The starting design is an antibody Fv set against a decarboxylase family protein from Oleiagrimonas sp. Every structure and binding outcome described here is computed rather than measured.

Target sequence: MVALPGGCGTLEELFEAITLKRLGLYFKPIVLLDTDGLFAPLTAYLDRLIDARFMNPEHAAMWQRVATPENVLPAIRATPDWRGDARARAVPR

Starting design: VH: DVKLQESGGGSVKLGGSLKLSCVVSGFTFSFFSMSWVRQTPEKRLELVAVIWGNGSLTYYPDNVKGRFTISRDNAENTLYLQMSSLKSEDTALYYCARGYSNFSPLAYWGQGTSVTVSS VL: DIQLTQSPASLAVSLGQRATISCRASQSKGRYFQFYIHWYQHKPGQPPKLLIKYADQLHSGVPARFSGSGSGTDFTLNIHPVEEEDTATYYCQHDYDLPLTFGGGTKLEIK

Predicted complex (target, then binder):
Amino acid sequence: MVALPGGCGTLEELFEAITLKRLGLYFKPIVLLDTDGLFAPLTAYLDRLIDARFMNPEHAAMWQRVATPENVLPAIRATPDWRGDARARAVPR
Amino acid sequence: DVKLQESGGGSVKLGGSLKLSCVVSGFTFSFFSMSWVRQTPEKRLELVAVIWGNGSLTYYPDNVKGRFTISRDNAENTLYLQMSSLKSEDTALYYCARGYSNFSPLAYWGQGTSVTVSS
Amino acid sequence: DIQLTQSPASLAVSLGQRATISCRASQSKGRYFQFYIHWYQHKPGQPPKLLIKYADQLHSGVPARFSGSGSGTDFTLNIHPVEEEDTATYYCQHDYDLPLTFGGGTKLEIK
């Protein structure tokens, strides 16, 4: 999945992919292409969820944010294989 | 707890080589990008290299590109920096660092290992 | 490359007063460039410590007397009230793209 900046429909699709990936039901890379920085507040918020223990730091490996289109393919290739103990990783620590 | 411990620093002659290591624990190493950052004698902080979690992608600033190689052994939880063709401007305290959730901001740092390049 | 210029290079502040440290970027990238600006505290003999993420978000465990602000090309770190333990060098940093670059640092002393 490559997400571009958009409204609530785009965010719903993004969070659905993140949630399914956390639960071990989705395994494809999730890339946020953020040429204008619109996703930066969102990723800052996701870091706050990690601070509050709603998510583990390893969960941030489910997605990648890139600023330029030429970095999309490298980010896809750098995404770790999520399929292993995904359900065990879903539990907040 | 996240722990990062550098080693391998020392004194080396101009044009010489040195390999730094950083042993990590407290997190799933293969999921995180790692960086080497150095502090010069003038107290400037400079990125030296970045390596992504599976090792498939690396980045080097122009001033070290071709001379330094970052690598990782995910089975041994160890990050490396191979330095060669060393110059006097490479004299610095070398830190290994991990980002908070991405490769930056840099939330976790080791204590650093000192490299001195002398004529 | 984006260059960050910090001012002042050094600053002496009385206990309990306000310290203000500026960071100017050579250019601004995108609408929300402030979300790529971070601040670090560095005391000798210790590793750097992350203080502020995304221009104004306090990192976990950092005291509330630290705050950040800014947008466009101009960013500020404030410390109020200043305490003796705040003697350190402070760095701003951007991560919009690679290479990550740091400001030149601002040394804070308690007078």

Numbering runs sequentially along each chain, and binder residues carry the label VH or VL. VH F31 lies against target E58, A61, P80, W82 and R89, while CDR-H2 meets the target helix bearing P74, R77 and A78. VH Y100, VH S101 and VL Y54 hydrogen-bond to target D47 on another helix. CDR-L1 follows the target from D36 to P41, with VL R31 forming a salt bridge to target D36. Each trial alters the template, meaning the best design so far.

## Trial 1: VH F31S

Serine replaces the CDR-H1 ring that rests on target E58, A61, P80, W82 and R89. The variant is predicted to bind worse and is set aside. It cannot be placed reliably on the target, but a small polar side chain probably leaves this largely nonpolar patch uncovered.

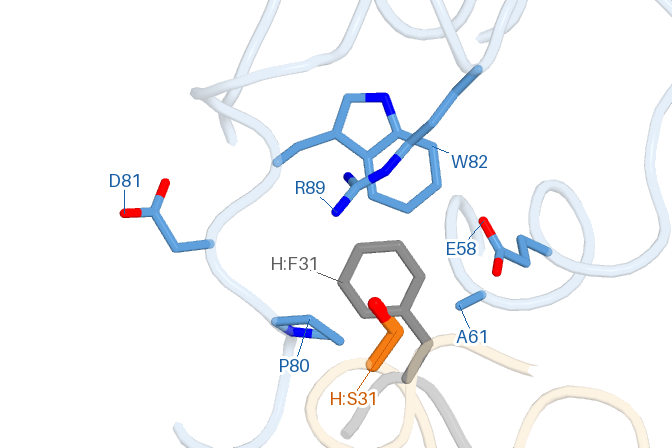
VH F31S, with the old side chain gray, the new one orange, and target residues including A61, P80 and W82 blue. Each close-up shows one of several predicted models, with close polar atoms joined by dashes; the text counts only contacts that most of the models share.

## Trial 2: VH S101K and VL Y32R/Y96I

In the template, VH S101 hydrogen-bonds to target D47, VL Y32 covers target G37 and L38, and VL Y96 touches target A67. The combination comes out behind in the prediction. With no dependable pose and three replacements at once, the cause cannot be assigned.

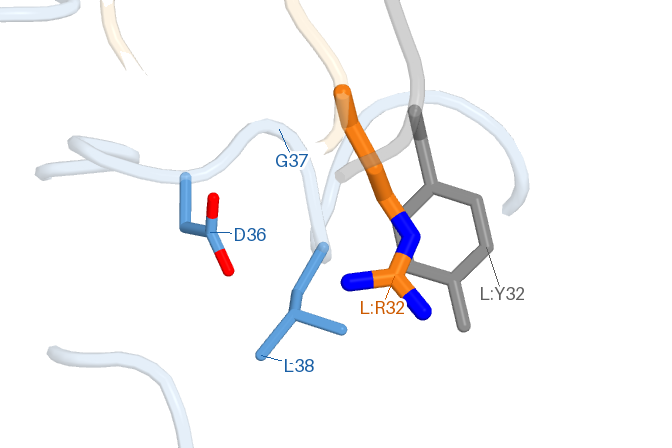
VL Y32R beside target D36, G37 and L38.

## Trial 3: VL Y36D

This CDR-L1 tyrosine lies against target G37 and R65 and hydrogen-bonds to the arginine. With aspartate, predicted binding is about the same, so the template stands. The new residue only grazes target R65, and VL R31 loses its backbone hydrogen bonds to target D36. New packing elsewhere, on target P41, I50 and A78, may compensate.

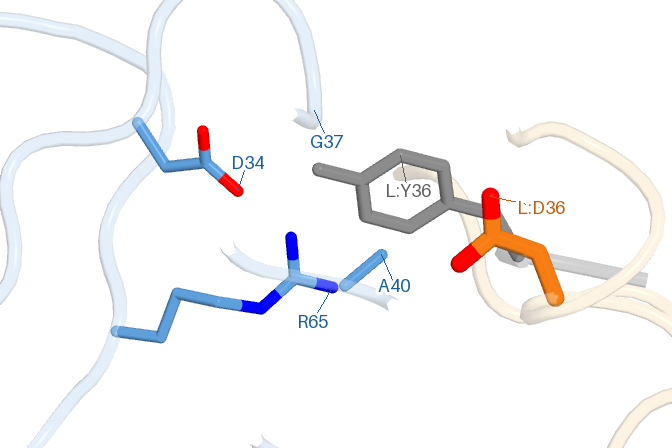
VL Y36D near target G37, A40 and R65.

## Trial 4: VH S101H and VL Y32I

Histidine replaces the serine bonded to target D47, and isoleucine replaces the ring over target G37 and L38. The pair is predicted to bind worse and is dropped. Its pose is uncertain; crowding at VH 101 and lost aromatic packing at VL 32 are both plausible causes.

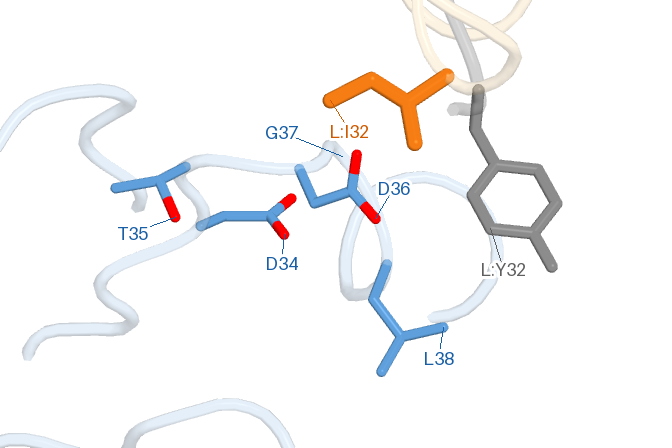
VL Y32I laid onto the earlier design's pose, near target D36, G37 and L38.

## Trial 5: VL Y96L

The CDR-L3 tyrosine resting on target A67 becomes leucine. This design comes out ahead in the prediction and becomes the template.

The leucine merely brushes target R65. Packing appears at target P41, I50 and A78, and VL R31 loses its backbone bonds to target D36. The same shifts accompany an unchanged result in trial 3, so the contacts do not explain the gain.

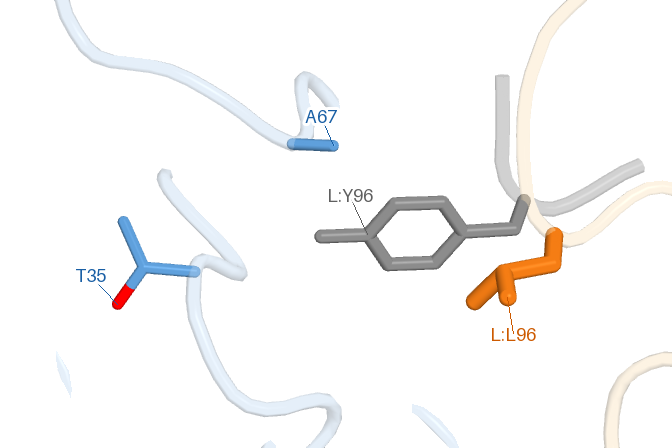
VL Y96L with target T35 and A67.

## Trial 6: VH F31L and VL Y36W

VH F31 now contacts target A61, P80, W82 and R89, while VL Y36 contacts target A40 and R65. Replacing both leaves the prediction about level, and neither replacement is kept. Leucine covers the same patch plus target E58, and tryptophan adds target G37. Set beside trial 1, this suggests that VH 31 needs hydrophobic bulk, though not necessarily a ring.

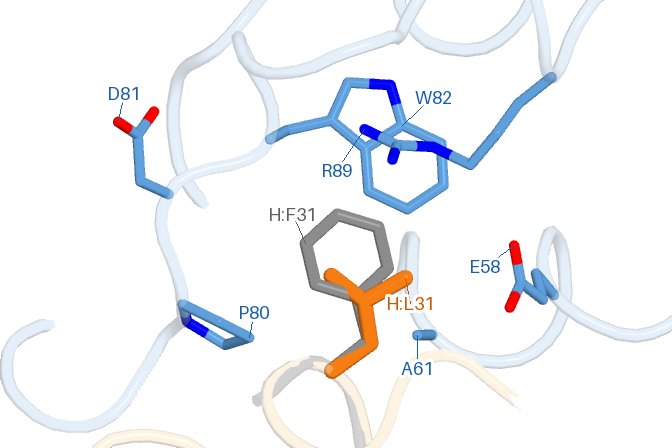
VH F31L among target E58, A61, P80, W82 and R89.

## Trial 7: VH S101K

The CDR-H3 serine that hydrogen-bonds to target D47 becomes lysine, this time alone. The variant is predicted to bind far worse, and no trustworthy pose emerges. Lysine beside aspartate might seem to promise a salt bridge, but the long side chain must first fit, and here it probably lacks room. This replacement could also account for trial 2.

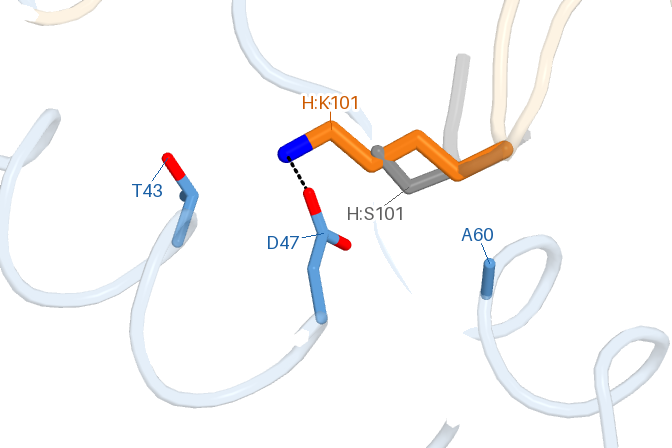
VH S101K near target T43, D47 and A60.

## Trial 8: VL Y36W

Only the tyrosine against target A40 and R65 changes. The prediction hardly moves, and the template keeps tyrosine. Tryptophan holds both contacts and reaches target G37, but the added surface brings no evident benefit in this setting. By implication, VH F31L in trial 6 is also roughly neutral.

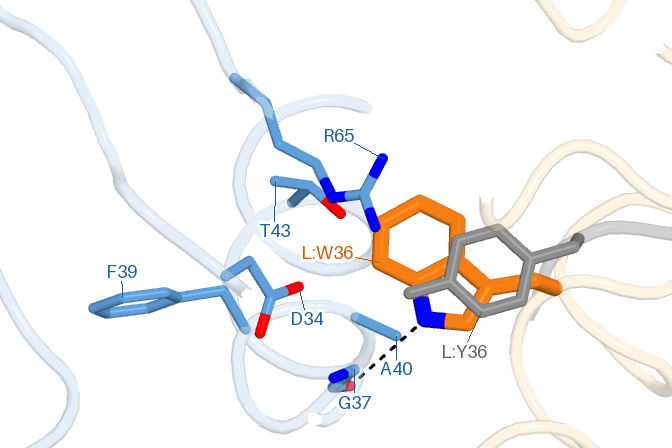
VL Y36W beside target G37, A40, T43 and R65.

## Trial 9: VH S30P/N54D/N102Q

VH S30 skims target P80, VH N54 bonds to the backbone of target R77 and touches A78, and VH N102 has no consistent partner. The variant ends up about even in the prediction and is not adopted.

Proline still skims target P80, aspartate loses the asparagine's contacts, and glutamine hydrogen-bonds to the backbone of target A60 and W63. Gain and loss may cancel.

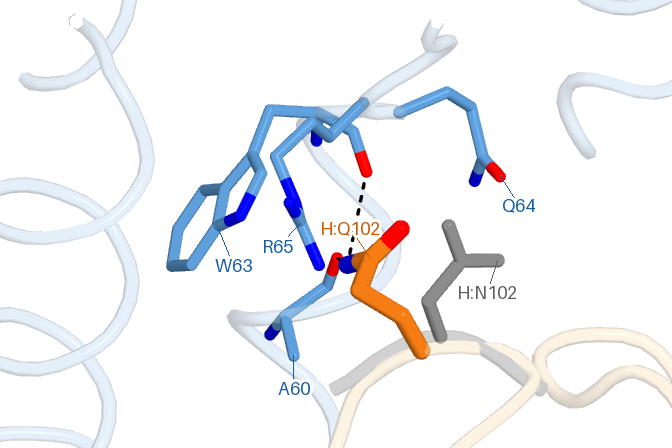
VH N102Q with target A60, W63, Q64 and R65.

## Trial 10: VL Q57F/L96F

VL Q57 in CDR-L2 leans on target R48, and VL L96 is only just in reach of target R65. With phenylalanine at both, predicted binding is essentially unchanged, and the template stays. The rings find little new surface: VL F57 still meets target R48, and VL F96 grazes target R65 and A67. Elsewhere, VH T28 gains hydrogen bonds to target E58, while VH Y100 leaves target I50.

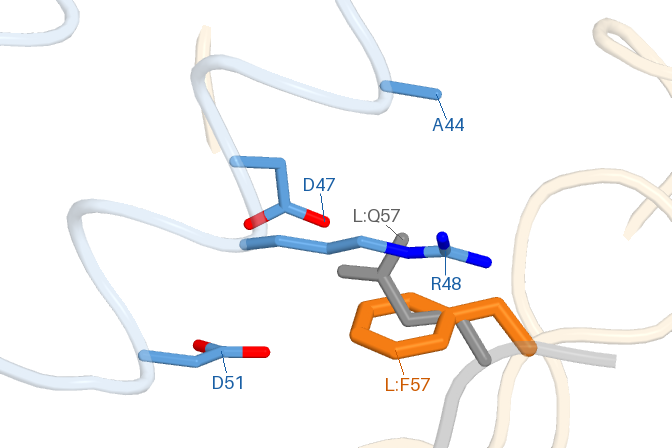
VL Q57F near target A44, D47, R48 and D51.

## Trial 11: VH S56G/S101N

VH S56 lightly touches target R77 and A78, and VH S101 bonds to target D47. The variant falls behind in the prediction, without a reliable pose. The replacements are not separated, but every variant that enlarges VH 101 has fared worse, so even asparagine may be too big.

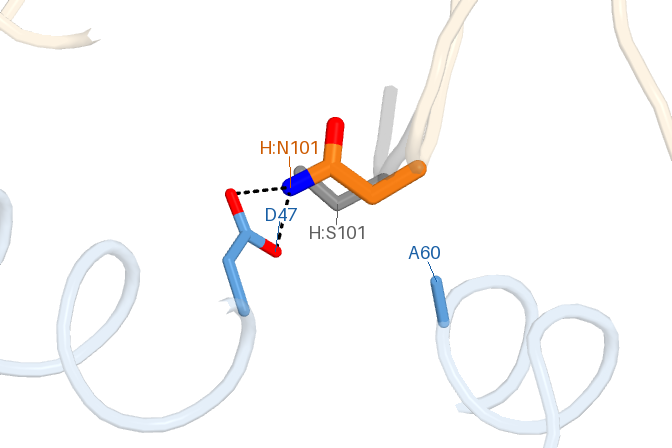
VH S101N with target D47 and A60.

## Trial 12: VH W52L/N54Y

Both CDR-H2 residues rest on target A78, and the asparagine also bonds to the backbone of target R77. The variant is predicted to bind about as well as the template and is not carried forward.

Tyrosine spreads over target A61, P80, D81, W82 and A86, bonding to the D81 backbone. However, leucine scarcely reaches target Q64, and VH F31 loses target P80. The binder appears to trade one contact surface for another.

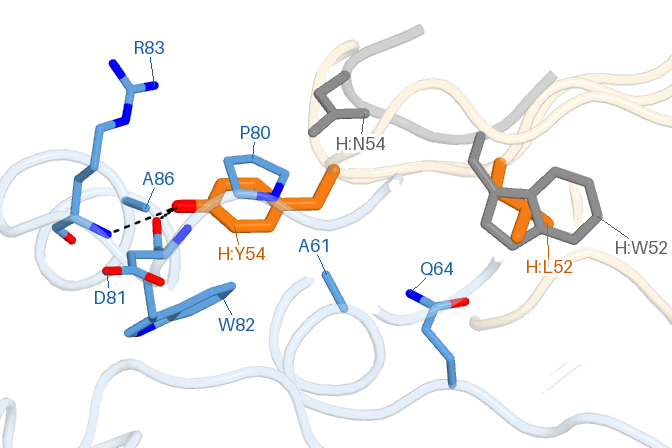
VH W52L/N54Y near target Q64, P80, D81 and W82, with the old binder laid onto the new pose.

## Trial 13: VL F35G/Q57F/L96F

The replacements of trial 10, at residues near target R48 and R65, return with glycine in place of VL F35, which covers target A40, P41 and A44. This design is predicted to bind far better, and all three replacements enter the template.

The backbone of VL G35 hydrogen-bonds to target R65. VL F57 now lies across target A44, D47 and R48, and VL F96 settles on target A67 and T68. Hydrogen bonds from VH S101 to target D47 and from VH Y100 to target D51 disappear.

Only the glycine distinguishes this variant from trial 10, so it makes the difference, at least alongside these phenylalanines. Removing a bulky ring and freeing the backbone probably lets VL seat itself more closely.

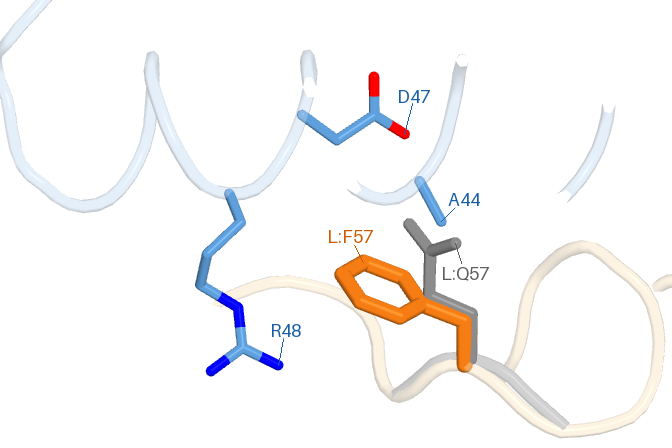
VL Q57F against target A44, D47 and R48, with the old binder laid onto the new pose.

## Trial 14: VH P105G and VL Y36W

VH P105 in CDR-H3 makes no lasting target contact. VL Y36 now bonds to the backbone of target D34 and touches target G37, R65 and A67. The pair comes out ahead in the prediction, and both replacements are kept.

Tryptophan bonds to the backbone of target G37 and presses against G37, A40, T43 and R65. VH W52 gains a hydrogen bond to target Q64, while VL G35 loses its bond to target R65. Since tryptophan makes no difference in trial 8, it may need the altered CDR-L1. Alternatively, VH G105, still without a steady contact, may help by relaxing CDR-H3.

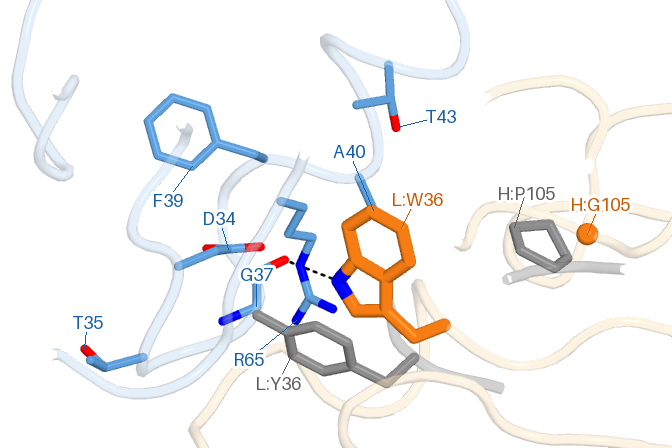
VL Y36W and VH P105G, with target G37, A40, T43 and R65.

## Trial 15: VL G30N/W36L

VL G30 just reaches target D36, while VL W36 spans target G37, A40, T43 and R65. The prediction puts this variant far behind the template. Asparagine gains contact with target D36, but leucine retains only target A40 and R65 and lacks the hydrogen bond. Losing the indole is a likely cause, although replacing glycine could also strain the loop.

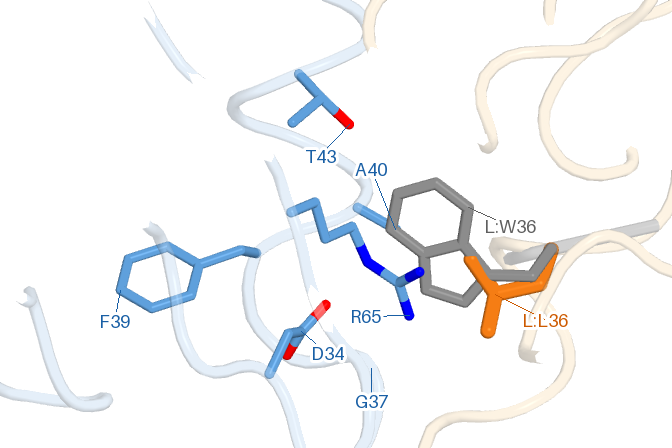
VL W36L beside target G37, A40, T43 and R65.

## Trial 16: VL F33I

This CDR-L1 phenylalanine makes only glancing contact with target D36. With isoleucine, the design is predicted to bind far worse and is discarded. The new residue has no steady target partner, too small a change to explain the result. VH T28 and VH N54 lose backbone hydrogen bonds to target E58 and A78, respectively, so the ring may support a loop shape that positions the whole Fv.

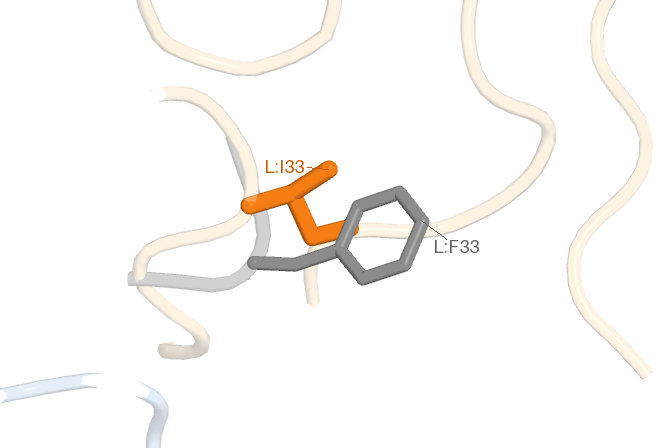
VL F33I, with no target residue close enough to be drawn.

## Trial 17: VL W36L

Leucine alone replaces the tryptophan over target G37, A40, T43 and R65. The variant comes out far behind in the prediction. Leucine holds only target R65, and CDR-H2 loses hydrogen bonds to target Q64 and A78. This replacement is thus enough to give a loss like that of trial 15. The template seems to depend on the indole's broad face and NH donor, neither of which leucine offers.

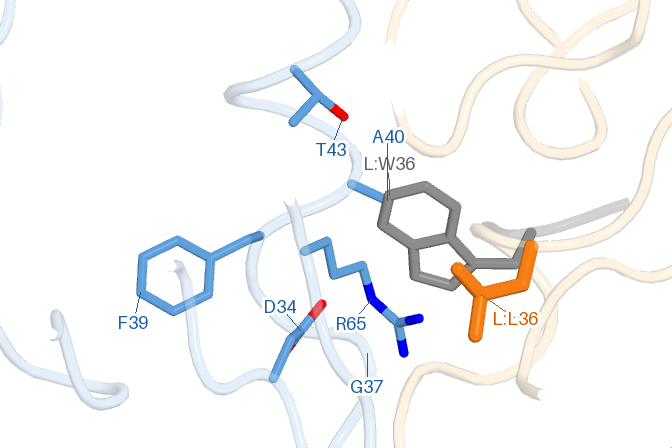
VL W36L near target D34, G37, A40, T43 and R65.

## The resulting design and its lessons

The best design overall comes from trial 14. It carries VH P105G and VL F35G/Y36W/Q57F/Y96F, has a confidently modelled interface, and is predicted to bind far better than the start.

Final design: VH: DVKLQESGGGSVKLGGSLKLSCVVSGFTFSFFSMSWVRQTPEKRLELVAVIWGNGSLTYYPDNVKGRFTISRDNAENTLYLQMSSLKSEDTALYYCARGYSNFSGLAYWGQGTSVTVSS VL: DIQLTQSPASLAVSLGQRATISCRASQSKGRYFQGWIHWYQHKPGQPPKLLIKYADFLHSGVPARFSGSGSGTDFTLNIHPVEEEDTATYYCQHDFDLPLTFGGGTKLEIK

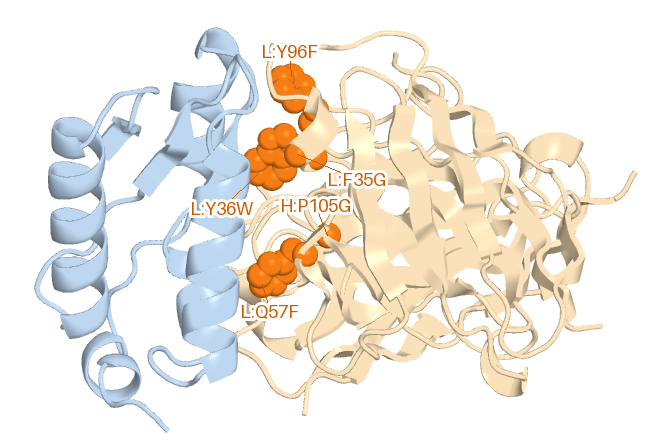
The whole final complex, with the target pale blue, the binder pale orange, and side chains that differ from the start as orange spheres.

On VL, the predictions favor glycine at 35 together with tryptophan at 36, which covers target G37, A40, T43 and R65. Phenylalanines suit VL 57, against target A44 and R48, and VL 96, against target D36, G37 and A67, although that pair brings no gain while VL F35 remains. VL R31 and Y32 hold the target's D36 loop, and VL K53 and Y54 give target D47 a salt bridge and a hydrogen bond; none of these four is tested alone.

On VH, the predictions favor a sizeable hydrophobic residue at 31, phenylalanine or leucine, against target A61, W82 and R89, and a small serine at 101, beside target A60. Hydrogen bonds complete the modelled interface, from VH T28 to target E58, VH W52 to target Q64, VH N54 to the backbone of target R77 and A78, and VH Y100 to target D47 and D51.

The predictions argue against serine at VH 31, larger residues at VH 101 (especially lysine), and leucine in place of VL W36. They also favor keeping VL F33, whose ring appears to matter even though it hardly meets the target.